# An antibody Fv against a dinitrogenase iron-molybdenum cofactor biosynthesis protein

The surface this antibody covered consisted of two helices, a strand and nearby loops, with hydrophobic patches set among charged side chains. It belongs to a dinitrogenase iron-molybdenum cofactor biosynthesis protein from a Clostridiaceae bacterium, possibly just one domain of it.

Target: MKIAITTSGPSLEDELDKRFGRAETILVYDTDTHFVEVINNAAGAPSGGAGIAAAQRLVDRDVAAVITGQVGPNALRVLEAAGIRLVQGFPGSAKSNLDAFKAGNMGDLQQFVPLHSVK

Starting Fv: VH: EVKLVESGGGLVKPGGSLKLSCAASGFTFSNYRMSWVRQTADKRLEWVASIFLNKYTTYSGSVKGRFTISRDIARNILYLQMSSLRSEDTAMYYCARRPQGGIETGHWGQGTLVTVSS VL: DVVVTQTPLSLPVSLGDQASISCRSSEVHLSLIKYNFLEWYLQKPGQSPKLLIYKASRRAPGVPDRFSGSGSGTDFTLKISRVEAEDLGVYYCFDQLSTDKKFGGGTKLEIK

Predicted starting complex, target first:
Amino acid sequence: MKIAITTSGPSLEDELDKRFGRAETILVYDTDTHFVEVINNAAGAPSGGAGIAAAQRLVDRDVAAVITGQVGPNALRVLEAAGIRLVQGFPGSAKSNLDAFKAGNMGDLQQFVPLHSVK
Amino acid sequence: EVKLVESGGGLVKPGGSLKLSCAASGFTFSNYRMSWVRQTADKRLEWVASIFLNKYTTYSGSVKGRFTISRDIARNILYLQMSSLRSEDTAMYYCARRPQGGIETGHWGQGTLVTVSS
Amino acid sequence: DVVVTQTPLSLPVSLGDQASISCRSSEVHLSLIKYNFLEWYLQKPGQSPKLLIYKASRRAPGVPDRFSGSGSGTDFTLKISRVEAEDLGVYYCFDQLSTDKKFGGGTKLEIK
């Protein structure tokens, strides 16, 4: 399966970035092949749509889960509809977060903005 | 092997309460969006409730305020607490694991029957 | 309130025919969201529903390639290129992106 991590830079040594839509890069790790794809998340992102754009990049790649820290309401709607698991990242490198995830030591995202449900 | 087993259905009078359970196995339950879906005797399907995160639950308009979806992550059990039951709540209740991120998932249990009758 | 209209309600076919089922959702999704999270299910007699198609056009694992889904926005179609006996039953569509999610009313595919 494929696991995404929002990061400040393109290496597993770079820090987790808690901002889902505003992180500079997203690393996509394939648990079957151990390959890491680097996604430029900052380039061409429209103002106000960064969360949706980031979510759609994960949908494009059939990502099963994302390790991040904060998700806004529009991104949450897309990630929920796609069934992408939201995992709470911790301060540290992308590698340390990935290792903790593979060990089964991570839980659900804690900071998200629910879509306002109006009748 | 993915397995979902619903239980807790039965006959209940209008205004009564009932708690349904869904025992899940063969997957990490907390990693998946889970739903309750019901089917009435005329074969219509109706989505009832979903849980995506502990604080991200959604309900159909027909059950909002009367039903509560919840989960026990440690035991891999999904719940539906039903209150103020009405005759139109009579249905077969299915527990369903929803499709997820390019990984096939659409598994449904066998269902548990709820009959609301005087 | 979301309304999901599914047509036809009954679809009699001969084995080997092409079949086509339509689903229309009343909910307008945000234009920035390029994906359609529409699902198609088949319920055979005495069984629970089984997923055929997700994200409007992707086949679930084990689903034969004679099944195809298409459509976008509010209008979606399920096609069966050559109907086999095992394809008989009731088909339902379901929109995952809506906040008050609705199934279509069902289409019974049956031998005439």

All structures and binding outcomes here are computational predictions, and none has been measured experimentally. H: and L: mark the antibody's heavy and light chains, each numbered sequentially, while unprefixed residues are the target's.

## The two helices

Step 1 swapped H:glycine 101 to asparagine and L:leucine 32 to glycine. H:Gly101 had a backbone hydrogen bond with Ala82, while L:Leu32 lay against Ile52 and bonded to Gln56 through its backbone. The pair ranked better and became the running best. Both backbone bonds survived, and although L:Gly32 gave up the Ile52 packing, H:Asn101 settled among Val59, Asp62, Ala82 and Ile84 and hydrogen-bonded to the Val63 backbone. A small amide suits exposed backbone, though neither swap was tested alone.

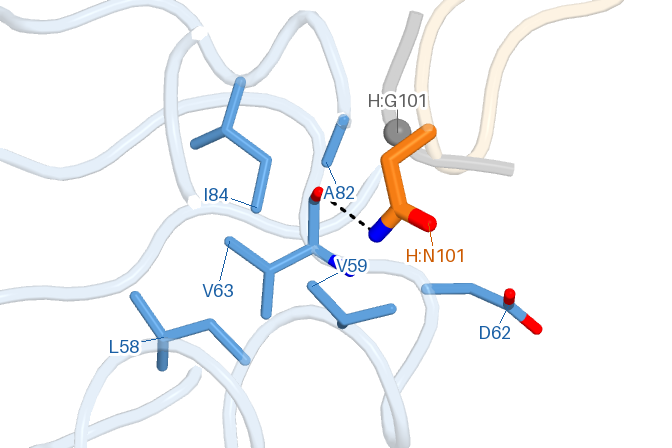
H:glycine 101 to asparagine near Val59, Val63 and Ala82, with the old side chain gray, the new one orange and target residues blue. Dashes in these pictures mark polar contacts in a single prediction; the text follows the consensus of the predictions, so the two can differ.

Step 2 changed L:tyrosine 35 to valine, removing a ring that touched Val59 and hydrogen-bonded to Asp60. This was predicted to be beneficial and was kept. L:Val35 retained only Val59, and L:Lys34 lost its Asp60 salt bridge, but H:Phe52 and H:Leu53 gained contact with Leu86. The smaller side chain may have let the heavy chain seat more closely.

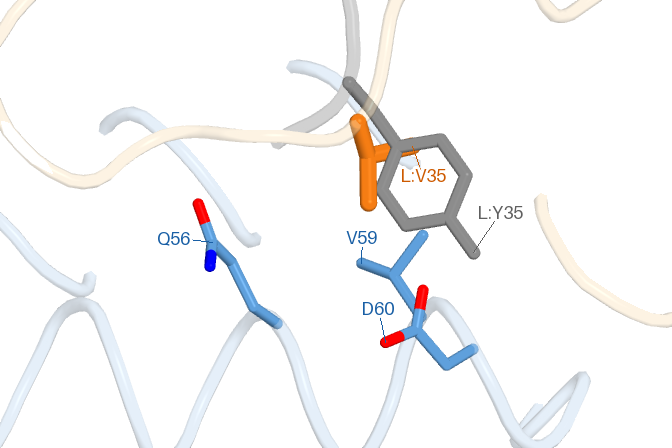
L:tyrosine 35 to valine beside Gln56, Val59 and Asp60.

Step 3 combined L:isoleucine 33 to asparagine with L:threonine 99 to leucine. The isoleucine rested on Val78, and the threonine grazed Arg77. Computed binding went down, so both were dropped. L:Leu99 reached Leu115, but L:Asn33 had no stable partner and its neighbors lost contacts with Gln56 and Val59. An amide was probably a poor match for Val78.

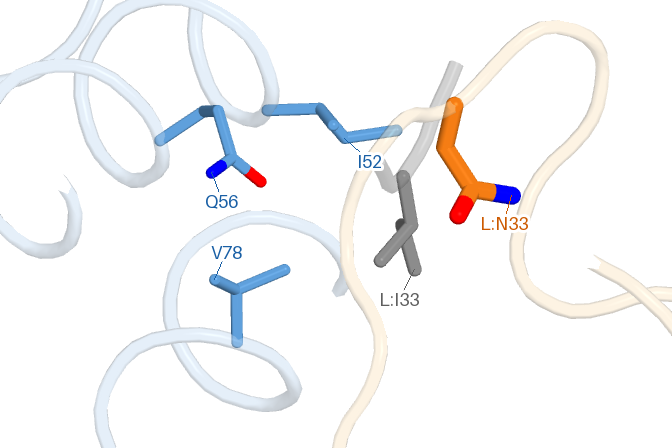
L:isoleucine 33 to asparagine near Ile52, Gln56 and Val78.

## The strand and adjoining loops

Step 4 swapped H:asparagine 31 to aspartate and H:threonine 57 to leucine. The former hydrogen-bonded to Arg85, and the latter had no consistent contact. The design ranked worse and was discarded. H:Asp31 formed a salt bridge with Arg85, H:Leu57 found no partner, and H:Asn101 lost a bond to the Val59 backbone. An exposed salt bridge may not repay the cost of shedding water.

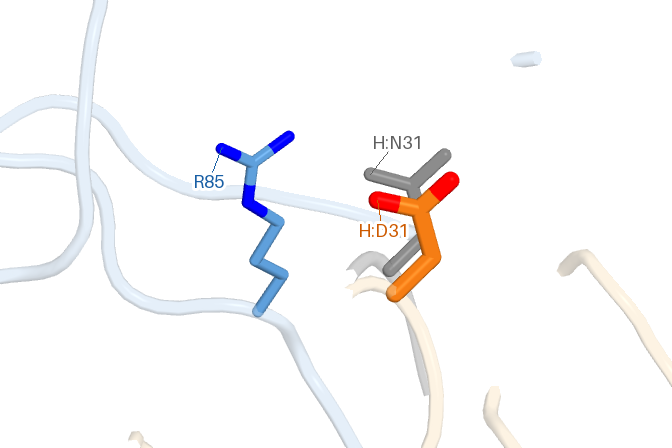
H:asparagine 31 to aspartate beside Arg85.

Step 5 paired H:glycine 102 to arginine with L:serine 31 to leucine. The glycine skimmed Asp62 and Ala64, and the serine skimmed Ile52. Predicted binding was far worse, and neither stayed. H:Arg102 leaned on Ala64 without pairing with Asp62, while L:Leu31 remained marginal. H:Gln100 lost its bond to Gly83 and L:Glu27 its salt bridge to Arg77, perhaps because a bulky residue disturbed the H3 loop.

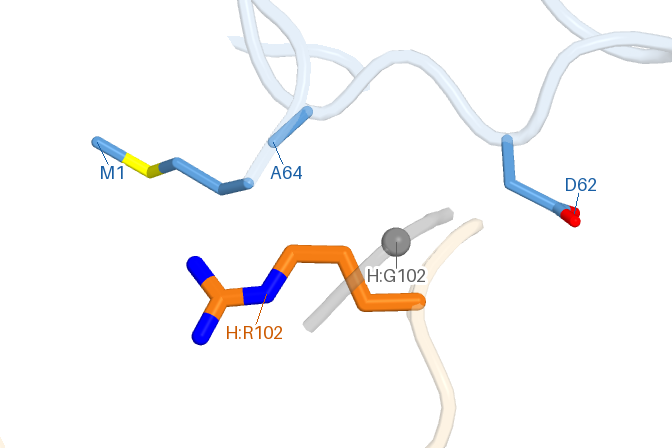
H:glycine 102 to arginine near Met1, Asp62 and Ala64.

Step 6 changed H:phenylalanine 52 to tyrosine and H:asparagine 101 to histidine. The phenylalanine covered Leu79, Glu80, Gly83, Ile84 and Leu86, while the asparagine bonded to the backbones of Val59, Val63 and Ala82. The result ranked far worse and was rejected. H:Tyr52 bonded to the Ile84 backbone but left Leu79 and Gly83, and H:His101 touched only Ala64. Losing the asparagine's network probably mattered, though the blame could not be divided.

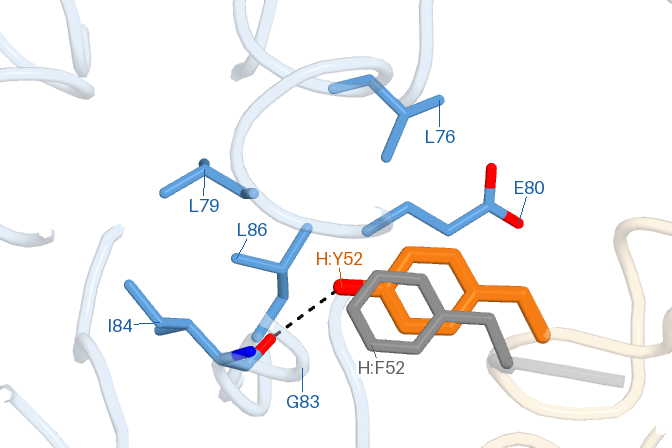
H:phenylalanine 52 to tyrosine among Leu79, Glu80, Ile84 and Leu86.

## Around Glu80

Step 7 combined H:arginine 33 to tyrosine with H:threonine 57 to leucine. The arginine hydrogen-bonded to the backbones of Glu80 and Ala81, and the threonine had no regular partner. The pair was predicted to boost binding and became the running best. H:Tyr33 lay against Glu80 and hydrogen-bonded to it, whereas H:Leu57 merely brushed Val118. A ring offering both packing and a hydroxyl is the likelier explanation, although it was not isolated.

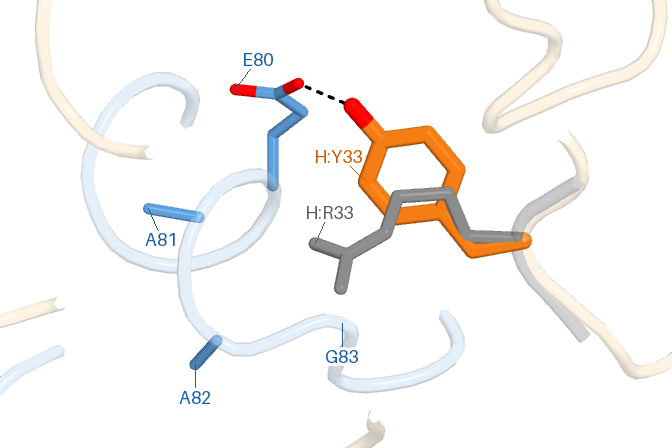
H:arginine 33 to tyrosine beside Glu80, Ala81 and Gly83.

## The light-chain patch and the Phe112 loop

Step 8 retried L:isoleucine 33 to asparagine with L:threonine 99 to leucine. The isoleucine now touched Ile52 and Val78, and the threonine grazed Arg77 and His116. The prediction was about neutral, leaving the running best unchanged. L:Asn33 kept only Ile52, and L:Leu99 reached Leu115, which may have offset the loss of Val78.

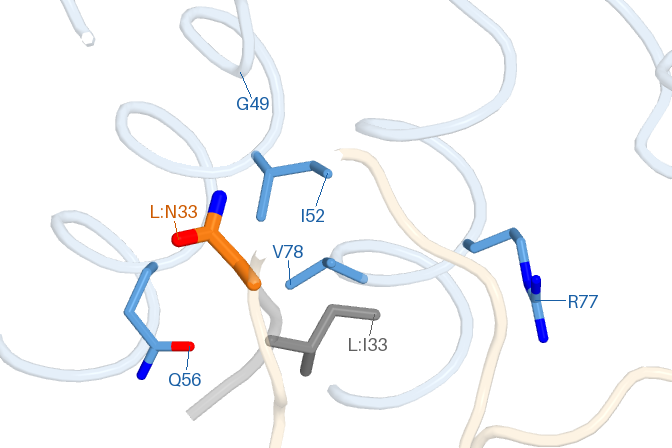
L:isoleucine 33 to asparagine near Ile52, Arg77 and Val78.

Step 9 swapped H:lysine 55 to glycine, removing a side chain that lay against Phe112. It was predicted to be deleterious and was dropped. The glycine made no lasting contact, and H:Leu53 slid from Leu86 and Asp108 toward Arg85. Lysine's long carbon chain had probably helped position the H2 loop.

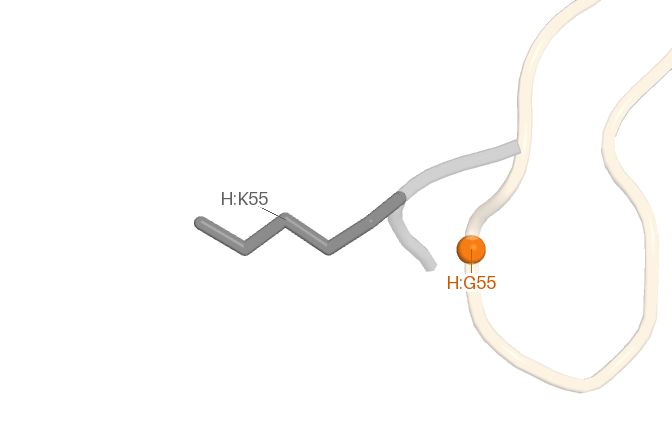
H:lysine 55 to glycine, with the old binder laid onto the new pose and no target residue near enough to draw.

Step 10 tested L:isoleucine 33 to asparagine alone, at its contact with Ile52 and Val78. It ranked worse, so isoleucine stayed. The asparagine again held only Ile52, and H:Phe52 slipped off Glu80 and Leu86. This patch seemed to prefer a hydrophobic partner, since asparagine never reached Val78.

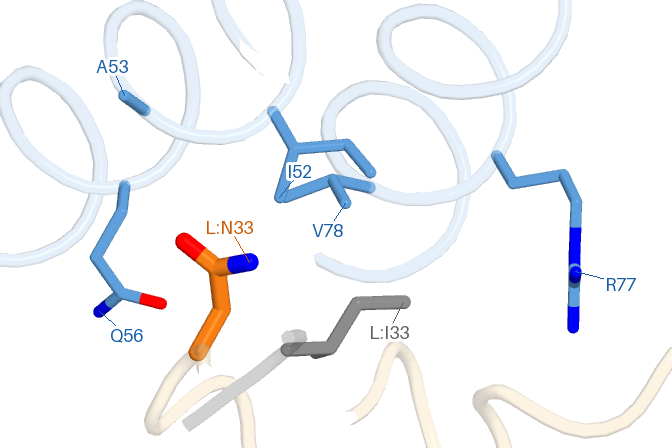
L:isoleucine 33 to asparagine near Ile52, Gln56 and Val78.

Step 11 joined H:threonine 28 to serine, at a position without stable contacts, to H:lysine 55 to glycine, at the Phe112 contact. Computed binding fell, and the pair was set aside. Neither new residue engaged the target, and H:Leu53 again left Leu86, suggesting that the glycine was responsible.

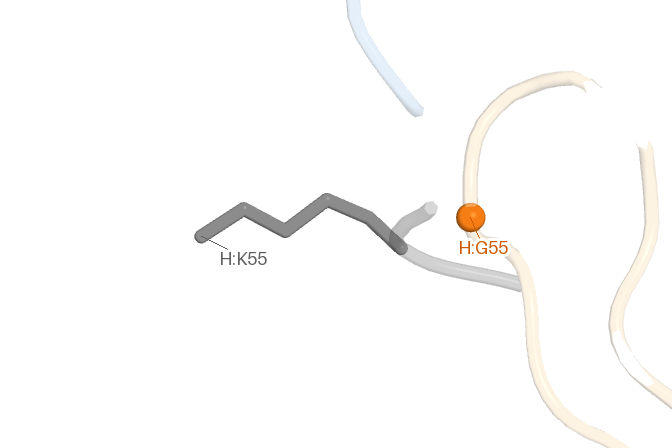
H:lysine 55 to glycine, with the old binder superimposed on the new pose and no target residue in drawing range.

Step 12 paired H:lysine 55 to glycine with L:histidine 29 to aspartate. The lysine rested on Phe112, and the histidine brushed Arg77. This was predicted to diminish binding and was not kept. Neither replacement found a partner, and the same H:Leu53 shift again pointed to the missing lysine.

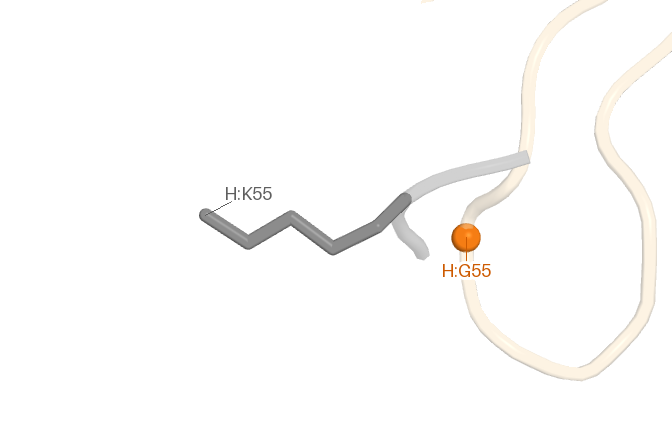
H:lysine 55 to glycine, with the old binder overlaid on the new pose and no target residue close enough to show.

## The Leu86 patch and the Arg77 edge

Step 13 swapped H:phenylalanine 52 to proline and L:glycine 32 to proline. The ring spanned the patch from Leu79 to Leu86, while the glycine lightly touched Ile52 and Gln56. The design ranked worse and was dropped. H:Pro52 touched only Glu80, and L:Pro32 had no lasting partner. New bonds from H:Asn54 to Leu86 and H:Lys55 to Asp108 apparently could not make up for the lost aromatic surface.

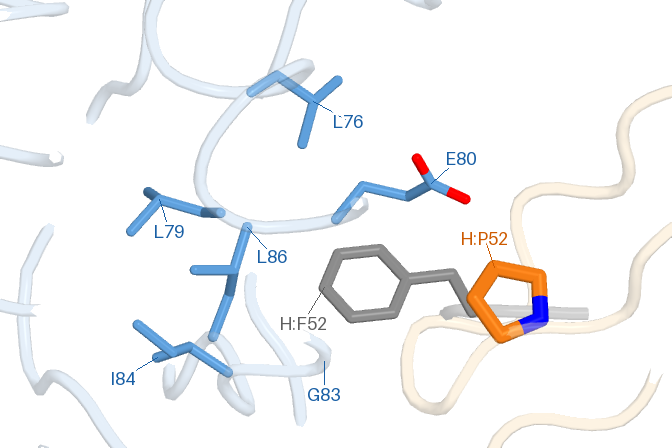
H:phenylalanine 52 to proline among Leu79, Glu80, Ile84 and Leu86.

Step 14 tried L:histidine 29 to aspartate alone, where the histidine grazed Arg77. Computed binding hardly moved, and the running best stood. The aspartate formed no salt bridge or other stable contact, so the position was probably too peripheral to matter.

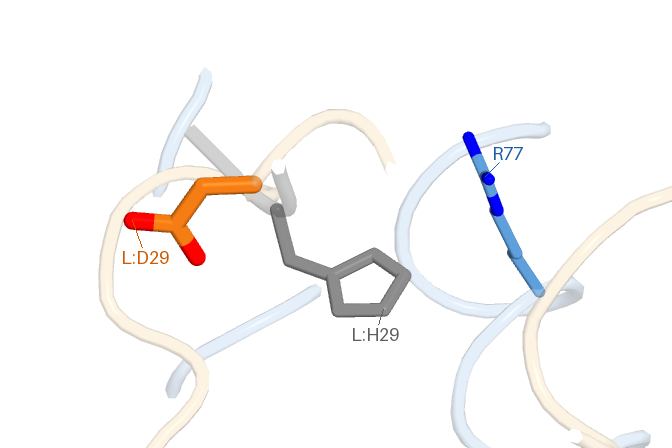
L:histidine 29 to aspartate near Arg77.

Step 15 combined H:phenylalanine 52 to tyrosine with L:lysine 34 to arginine. The phenylalanine covered the Leu79 to Leu86 patch, and the lysine lay along Gln56, bonding to it through its backbone. The pair was predicted to bind worse and was rejected. H:Tyr52 kept only Leu86, now bonding to its backbone, and H:Tyr33 lost its Glu80 hydrogen bond. L:Arg34 kept the backbone bond but not the packing. As in step 6, the hydroxyl may have pulled the ring out of place.

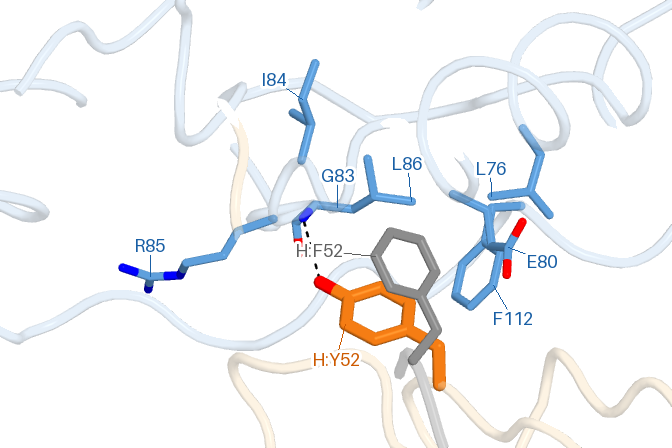
H:phenylalanine 52 to tyrosine near Glu80, Ile84 and Leu86.

Step 16 tested L:threonine 99 to leucine alone, where the threonine skimmed Arg77 and His116. It was predicted to be neutral and was not adopted. Leucine sat more firmly against both, but these polar residues probably offered little hydrophobic reward.

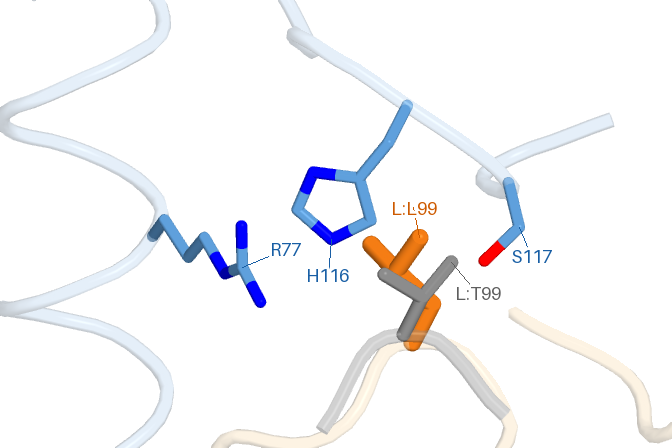
L:threonine 99 to leucine beside Arg77, His116 and Ser117.

## The whole interface

The best design came from step 7 and carried H:Tyr33, H:Leu57, H:Asn101, L:Gly32 and L:Val35. It ranked far better than the start, with a confidently predicted interface.

Final Fv: VH: EVKLVESGGGLVKPGGSLKLSCAASGFTFSNYYMSWVRQTADKRLEWVASIFLNKYLTYSGSVKGRFTISRDIARNILYLQMSSLRSEDTAMYYCARRPQNGIETGHWGQGTLVTVSS VL: DVVVTQTPLSLPVSLGDQASISCRSSEVHLSGIKVNFLEWYLQKPGQSPKLLIYKASRRAPGVPDRFSGSGSGTDFTLKISRVEAEDLGVYYCFDQLSTDKKFGGGTKLEIK

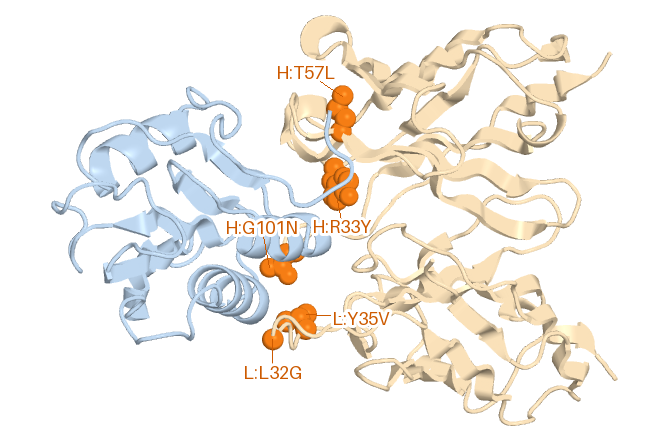
The final complex, with the target pale blue, the binder pale orange and side chains that differ from the start as orange spheres.

The predictions favored phenylalanine at H:52 over Leu79, Ile84 and Leu86, tyrosine at H:33 against Glu80, and a small amide at H:101 bonding to exposed backbone. They also favored a long side chain at H:55 on Phe112, and compact hydrophobic residues at L:33 and L:35 for Ile52, Val78 and Val59. Light-chain salt bridges to Asp62, Arg77 and Glu80 completed the modeled interface.

The swaps to avoid, on these predictions, were glycine at H:55 and asparagine at L:33. Tyrosine or proline at H:52 and bulky residues at H:101 or H:102 also looked unfavorable, though they were tried only in pairs. Placing aspartate near the target's arginines brought no predicted gain.